Biochemist: How does a small protein grip a surface where greasy leucines and aromatic rings lie among charged side chains? That is the problem at this site on RNA polymerase sigma factor sigV from Oscillospiraceae.

The target sequence is: MLTDAEKQQLFKNVFESCSRLVYSVAFSYMKNRSDSNDVMQEVFLKYYKNMDKLSDCGHIKPWLITVTSNICKNTLRSSWFTRIVSEDDLDTVPYEEDFGEESDLFRSVMRLPEKERVPLHLFYYENFSTSEIARMLGVKESTVRVRMMRGREKLKKLYKEESV

The starting minibinder, 69 residues long, is: MRSEREERRELTERLLDAAVSGDRADIAYKLAFLYDSGKADEESLRRAVELAEAGNDEELRRLYEEVRR

Modelled complex:
């Protein structure tokens, strides 16, 4: 059992080491900074509430990514079905400049459908194996491989079409 | 004639075009992403293009291992 001081220190360490990763994965789903930050806050709130269950496992990072994925999927489904984000906030979000203007390939990845976009992001930017991605996303590894194959082909096409 | 950005973008397109199947596709795309994210330099990108277009998969993998360090 962790003391309160040990829990606070562990939380700080995990946040410092994993917050970028959680934000990055959230961004691959949400495609904007505001929603990605909201997801990250919710992920770490859930982590805080579950730290006693997780304190002795080296699986914190996969757990964080799985929770991130689930929160994002639920948010996107809810937003489409029941609620529209305020258009006033949408007018203040820079176009794709916040995605890294120097990263033309990243911009093309963001144009992919979610099912290809997310596994490509996890594989190429976050360096997870296909087996790790399968576990985190709750799909078969063969499904990850097919999605990545299809994603690469679409990515190549999109990248060429954005040539200027 | 063309800007440095346009030349580097063309190199990336060539690398992706050469990444047609199997392990070459994985490695070539990994090198393209490393360059795009600033973790590999232009010299490495040019070398990757040359190796991928020549079908020299062994040297392409060696290049990837060097760059990702």
């Amino acid at each position: 059992m962790l003391t309160d001081a040990e829990k606070q220190q562990l939380f700080k360490n995990v946040f410092e080491s994993c917050s970028r990763l959680v934000y990055s994965v959230a961004f691959s789903y949400m495609k904007n900074r505001s929603d990605s930050n909201d997801v990250m806050q919710e992920v770490f709130l859930k982590y805080y509430k579950n730290m006693d269950k997780l304190s002795d496992c080296g699986h914190i990072k996969p757990w964080l990514i799985t929770v991130t994925s689930n929160i994002c999927k639920n948010t996107l489904r809810s937003s489409w079905f029941t609620r529209i984000v305020s258009e006033d906030d949408l007018d203040t979000v820079p176009y794709e400049e916040d995605f890294g203007e120097e990263s033309d390939l990243f911009r093309s990845v963001m144009r992919l459908p979610e099912k290809e976009r997310v596994p490509l992001h996890l594989f190429y930017y976050e360096n997870f194996s296909t087996s790790e991605i399968a576990r985190m996303l709750g799909v078969k590894e063969s499904t990850v491989r097919v999605r990545m194959m299809r994603g690469r082909e679409k990515l190549k096409k999109l990248y060429k079409e954005e040539s200027v | 004639m063309r800007s440095e950005r346009e030349e580097r973008r063309e190199l990336t397109e060539r690398l992706l075009d050469a990444a047609v199947s199997g392990d070459r596709a994985d490695i070539a795309y990994k090198l393209a992403f490393l360059y795009d994210s600033g973790k590999a330099d232009e010299e490495s990108l040019r070398r990757a293009v040359e190796l991928a277009e020549a079908g020299n998969d062994e040297e392409l993998r060696r290049l990837y291992e060097e760059v990702r360090r």

Structural biologist: It approaches with two helices. The structures and binding effects are all computed, not measured, and may be mistaken. Residue numbers above 69 belong to the target, and lower ones to the binder unless I say otherwise.

Biochemist: With that as our template, what do E13G and F33L do?

Structural biologist: Computed binding goes down sharply. Phe33, on helix 2, nestles among the target's Leu105, Val109, Tyr124, Tyr125 and Leu155, while the smaller leucine misses Val109 and Leu155. On helix 1, glycine gives up Glu13's contact with Lys160 and hydrogen bond to Ser163. Either mutation could be responsible.

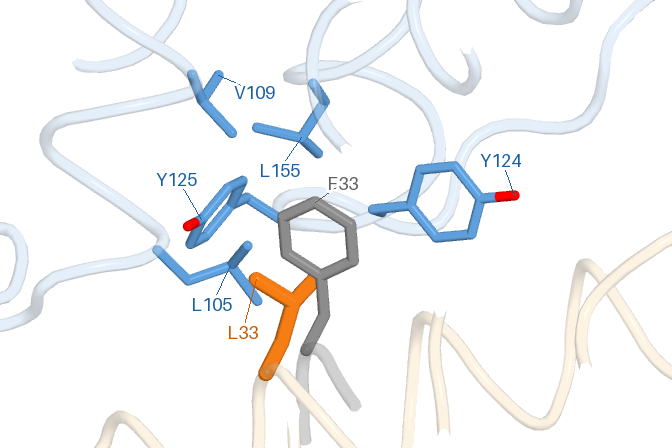
F33L beside target Leu105, Val109 and Leu155, with the old side chain gray, the new one orange and target residues blue. Here and below, any dashes link polar atoms that lie close in one sampled model; the text counts only contacts that most of the models share.

Biochemist: What about E13I with Y29F?

Structural biologist: Predicted affinity is about the same, so the template stays. Ile13 still lies against Tyr159 and Lys160, without the bond to Ser163. On helix 2, Phe29 keeps Tyr124 and Arg152 as neighbours but loses tyrosine's hydrogen bond to the Arg152 backbone. Packing may matter more here than those bonds.

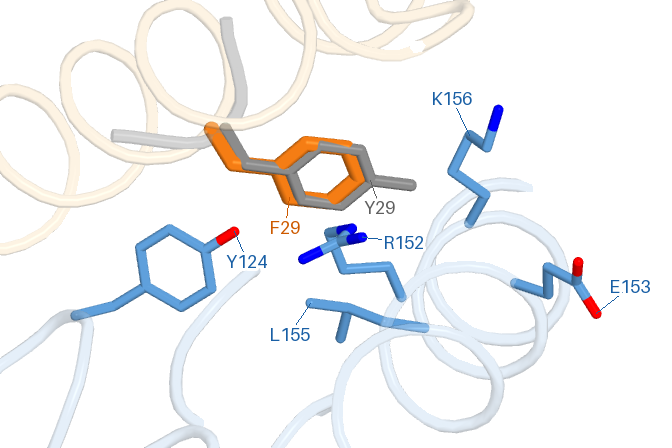
Y29F with target Tyr124, Arg152, Leu155 and Lys156.

Biochemist: And D36H with S37Q?

Structural biologist: The modelled interaction gets stronger, and this mutant becomes the template. Further along helix 2, Gln37 rests against Tyr125, which serine only grazes. His36 keeps aspartate's hydrogen bond to Ser103 and contact with Leu105, though not its bonds to the target backbone. Glutamine's reach may help, as may removing a negative charge near Asp104.

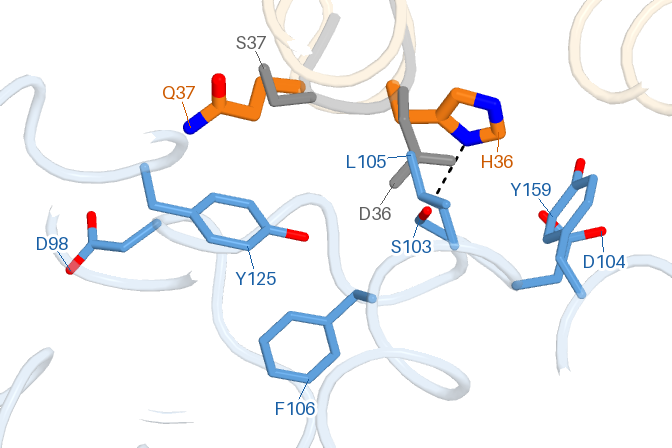
D36H and S37Q with target Ser103, Asp104, Leu105 and Tyr125.

Biochemist: How do H36E and Q37S fare?

Structural biologist: Predicted affinity falls. Ser37 lets go of Tyr125. Glu36 forms hydrogen bonds to Tyr159 and the backbone of Asp104 and Leu105, but brings its negative charge close to Asp104. Repulsion, lost packing or both may outweigh the new bonds.

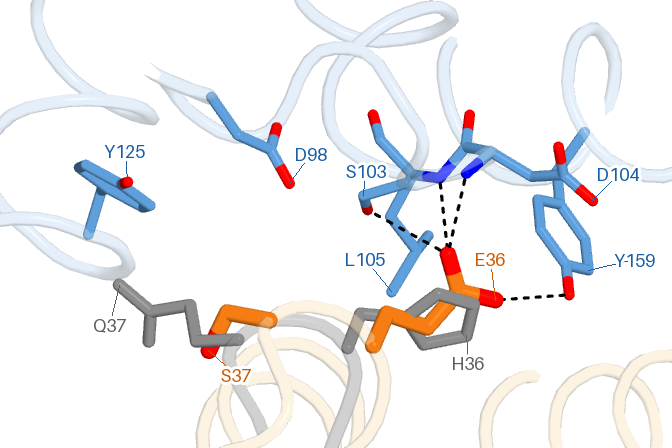
H36E and Q37S near target Asp104, Tyr125 and Tyr159.

Biochemist: What happens with D26I and H36L?

Structural biologist: The modelled interaction gets much weaker. On helix 2, Ile26 still touches Phe123 but cannot make aspartate's salt bridge to Arg152. Leu36 lies against Glu102 and Leu105, with no polar group to bond to Ser103. Two polar links vanish together, so this mutant alone cannot apportion the cost.

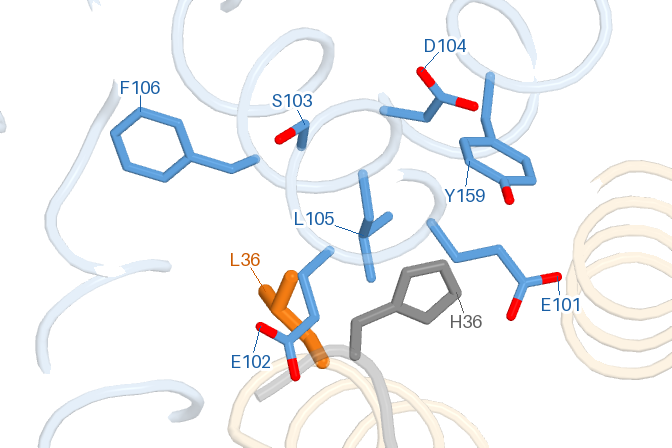
H36L with target Glu102, Ser103 and Leu105.

Biochemist: And Y29S together with F33L?

Structural biologist: Computed binding goes down steeply. The binder has no reliable placement, so I cannot describe new contacts. In the template, both rings lean on Tyr124 and Leu155, and shrinking them together probably hollows out the hydrophobic centre of the interface.

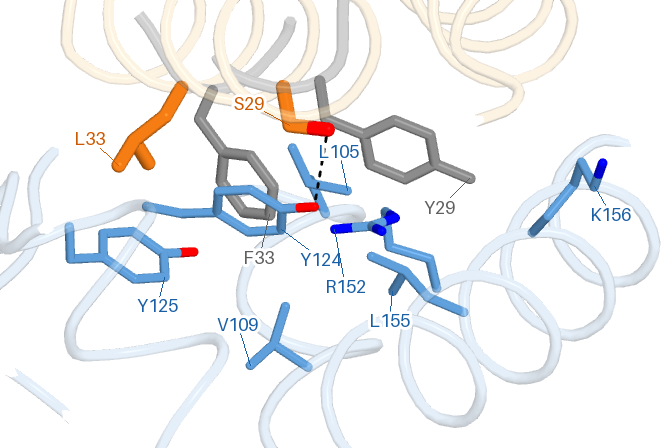
F33L and Y29S with target Leu105, Tyr124, Arg152 and Leu155.

Biochemist: What do E13F and F33A give?

Structural biologist: Predicted affinity falls a long way. Ala33 retains only Tyr125 from the cluster around phenylalanine, and a methyl group presumably leaves that space unfilled. Phe13 meets Lys156 and Lys160 but drops Tyr159 and Ser163, and the binder's Asp17 loses its salt bridge to Lys160, so helix 1 may contribute too.

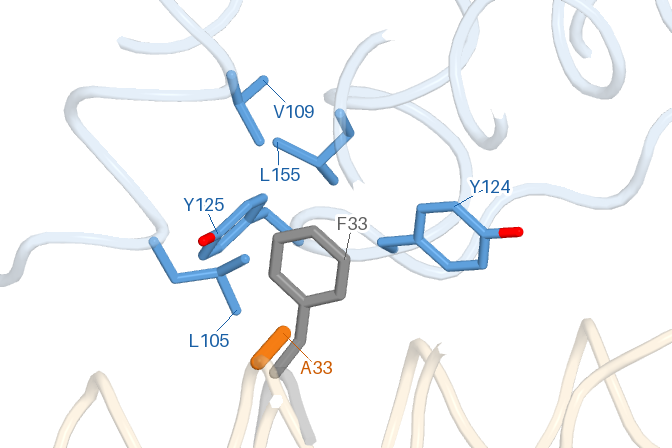
F33A among target Leu105, Val109, Tyr124, Tyr125 and Leu155.

Biochemist: How about L16Y and H36F?

Structural biologist: They are expected to reduce affinity greatly. No trustworthy bound arrangement emerges, leaving the cause uncertain. Tyrosine may be too bulky where Leu16, on helix 1, meets Lys156, and phenylalanine cannot supply histidine's hydrogen bond to Ser103.

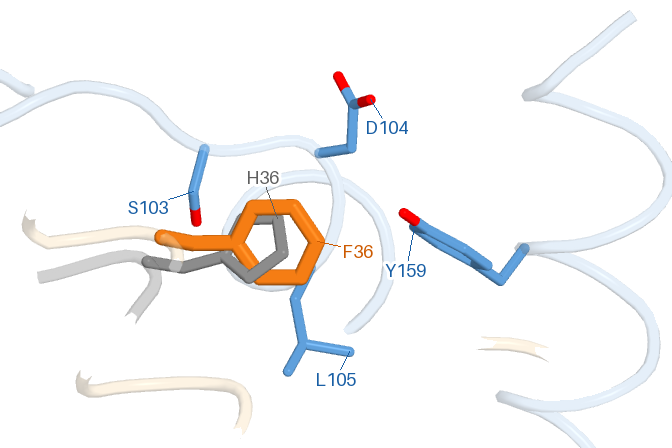
H36F with target Ser103, Asp104, Leu105 and Tyr159.

Biochemist: What do E13I and Y29F do on the present template?

Structural biologist: Computed binding is again essentially unchanged, and neither is carried forward. Ile13 holds on to Tyr159 and Lys160, while Phe29 keeps tyrosine's packing partners and adds Lys156. The hydrogen bonds to Ser163 and Arg152 disappear, which again suggests that they are dispensable when the packing survives.

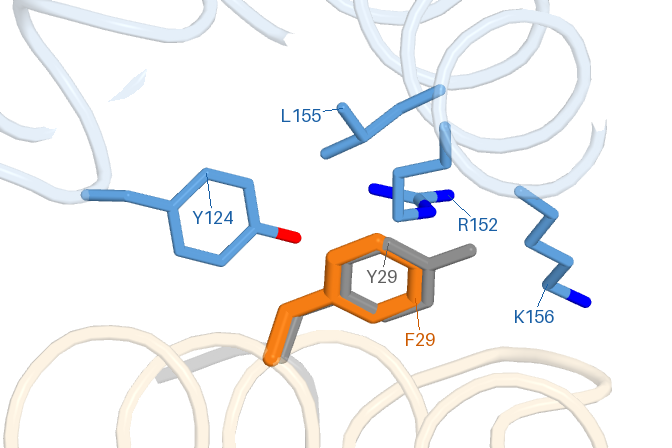
Y29F beside target Tyr124, Arg152, Leu155 and Lys156.

Biochemist: And D26E with F33Y?

Structural biologist: The modelled interaction gets weaker. Glu26 keeps the charge and the Phe123 contact, yet loses the Arg152 salt bridge. Tyr33 no longer touches Val109 or Leu155, perhaps because its hydroxyl is costly to bury among hydrocarbon side chains and shifts the ring.

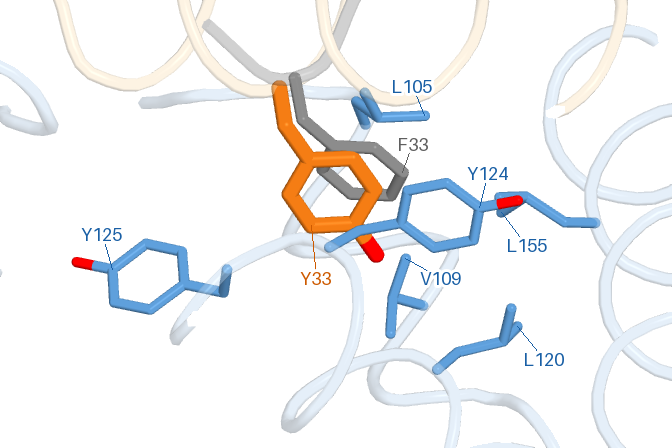
F33Y among target Leu105, Val109, Leu120 and Leu155.

Biochemist: What comes of A25V and H36V?

Structural biologist: Computed binding goes down. Val25, on helix 2, touches Arg152 just as alanine does, while Val36 keeps Leu105 but loses Ser103. Elsewhere, Tyr29 loses its bond to Arg152 and Phe33 parts from Leu155, so the helix may sit less snugly.

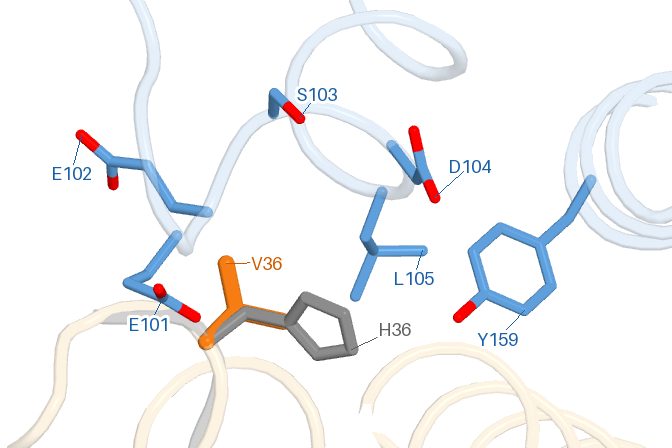
H36V near target Ser103, Asp104 and Leu105.

Biochemist: What about F33E and Q37W?

Structural biologist: Predicted affinity falls drastically, and the complex is too uncertain to read contacts from. Glutamate would put a charge where Phe33 meets Leu105, Val109 and Leu155, a likely penalty. Tryptophan might also crowd Tyr125, where glutamine fits.

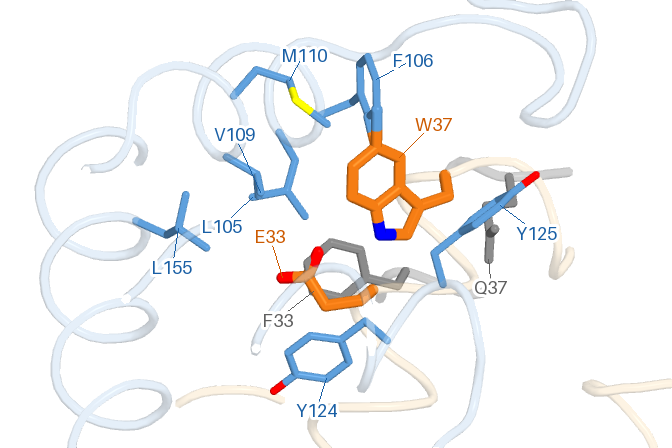
F33E and Q37W with target Leu105, Val109, Tyr125 and Leu155.

Biochemist: How does the mutant with L16I and F33Y do?

Structural biologist: That pair is expected to reduce affinity. Ile16 adds Tyr159 to the Lys156 contact, but Tyr33 again misses Val109 and Leu155, and Tyr29 loses its bond to Arg152. The recurring loss of packing casts suspicion on the added hydroxyl, although neither Tyr33 mutant isolates it.

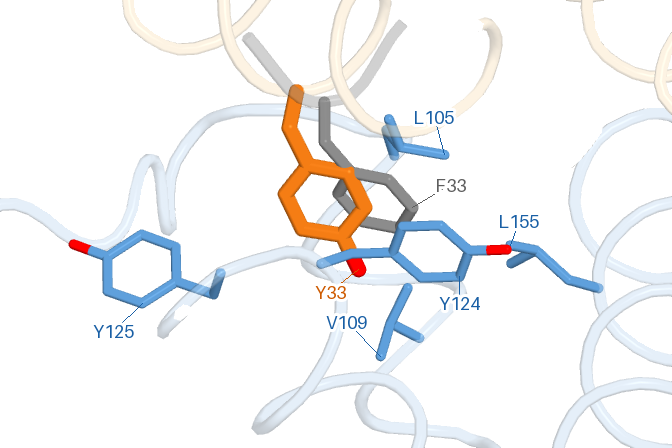
F33Y beside target Val109, Tyr124, Tyr125 and Leu155.

Biochemist: And H36Y with Q37R?

Structural biologist: Predicted affinity falls. Tyr36 hydrogen-bonds to Tyr159 in place of Ser103. Arg37 trades packing against Tyr125 for a bond to its backbone and a salt bridge to Glu97, but also approaches the target's Arg20. Repulsion between the arginines may offset those gains.

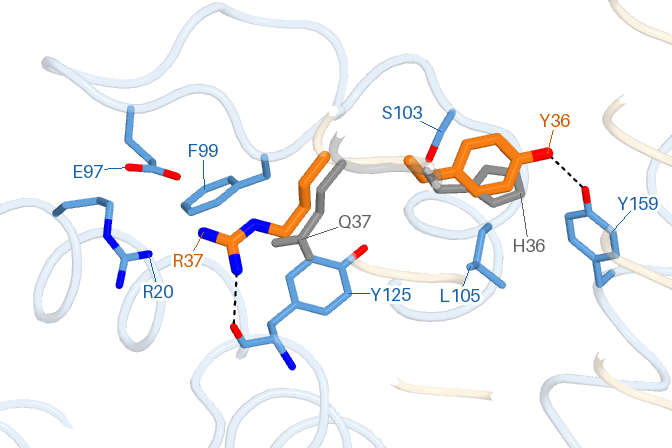
H36Y and Q37R with target Arg20, Glu97, Ser103, Tyr125 and Tyr159.

Biochemist: What is the effect of R9Y and D26P?

Structural biologist: Computed binding goes down. On helix 1, Tyr9 keeps arginine's neighbours but lacks its salt bridge to Asp104 and its bond to the Tyr159 backbone, although the binder's Arg8 now pairs with Asp104. Pro26 only brushes Phe123 and Arg152, forfeiting another salt bridge, and might disturb its helix.

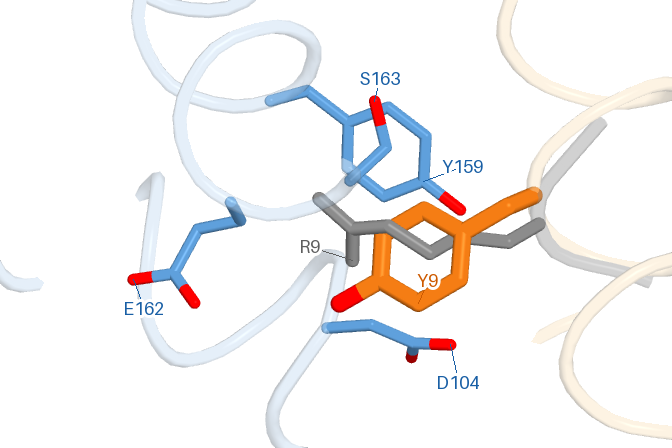
R9Y near target Asp104, Tyr159, Glu162 and Ser163.

Biochemist: How about L16M with D26I?

Structural biologist: Predicted affinity rises, making this the new template. Leu16 touches only Lys156, whereas the longer, flexible methionine also reaches Leu155 and Tyr159. Ile26 gives up the Arg152 salt bridge but keeps Phe123, and its backbone hydrogen-bonds to Tyr124. The binder's Lys30 gains bonds to Asn127 and the Phe123 backbone. Those Lys30 bonds also appear when D26I accompanies H36L, so the partner mutation probably explains the opposite outcomes. Whether isoleucine itself helps remains open.

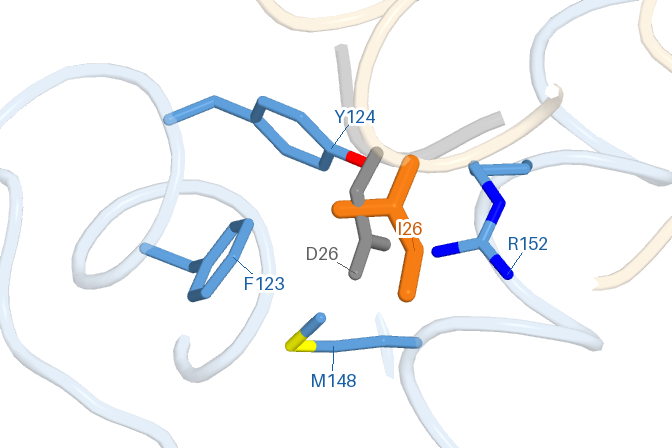
D26I with target Phe123, Tyr124, Met148 and Arg152.

Biochemist: And I26F with K30R?

Structural biologist: The modelled interaction gets weaker. Phe26 extends to Met148 and Arg152 but loses the backbone bond to Tyr124. Arg30 preserves lysine's packing and its bond to Asn127, but not the one to the Phe123 backbone. The larger side chains may spoil the close approach those bonds need.

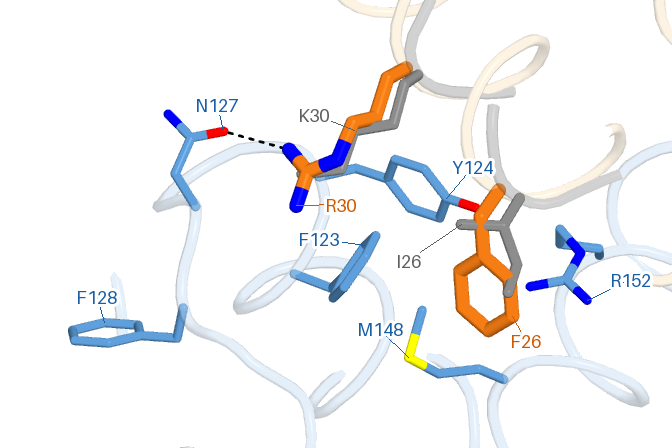
K30R and I26F with target Phe123, Tyr124, Asn127, Met148 and Arg152.

Biochemist: Which design comes out best overall?

Structural biologist: The one carrying L16M, D26I, D36H and S37Q, whose modelled interaction is far stronger than the starting design's, with a confidently predicted interface.

Its sequence is: MRSEREERRELTERLMDAAVSGDRAIIAYKLAFLYHQGKADEESLRRAVELAEAGNDEELRRLYEEVRR

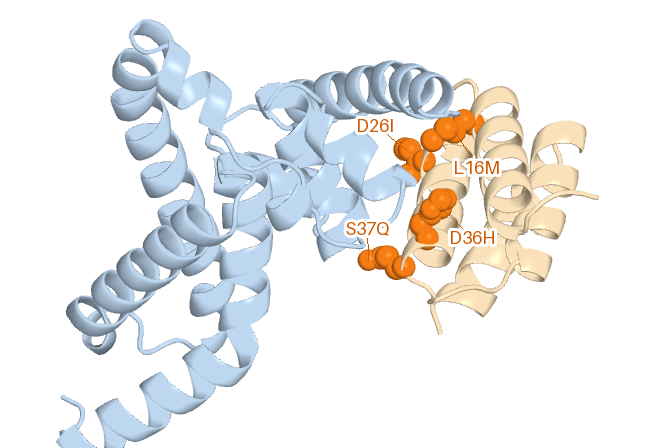
The final complex, with the target pale blue, the binder pale orange and side chains that differ from the start as orange spheres.

Biochemist: So what does this target want from a binder?

Structural biologist: The predictions favor an aromatic centre with polar groups around it, though paired mutations make each assignment an inference. Phe33 fills the hydrophobic patch formed by Leu105, Val109, Leu120, Tyr124, Tyr125 and Leu155, and computed binding goes down in every mutant that makes it smaller, charged or hydroxylated. Position 29 appears to need a ring, either tyrosine or phenylalanine.

On helix 1, they favor flexible, nonpolar Met16 against Leu155, Lys156 and Tyr159, with Arg9 retained and Asp17 facing the target's lysines. Position 13 accepts glutamate or isoleucine, both of which cover Tyr159 and Lys160. On helix 2, Ile26 suits Phe123 when Met16 is present, and Lys30 supplies hydrogen bonds. His36 beside Leu105 and Gln37 against Tyr125 are the preferred pair, although histidine's bond to Ser103 is absent from the final model.

The predictions argue against purely hydrophobic residues at 36, proline at 26, extra bulk at 26 and 30 together, and like charges near the target's Asp104 or Arg20.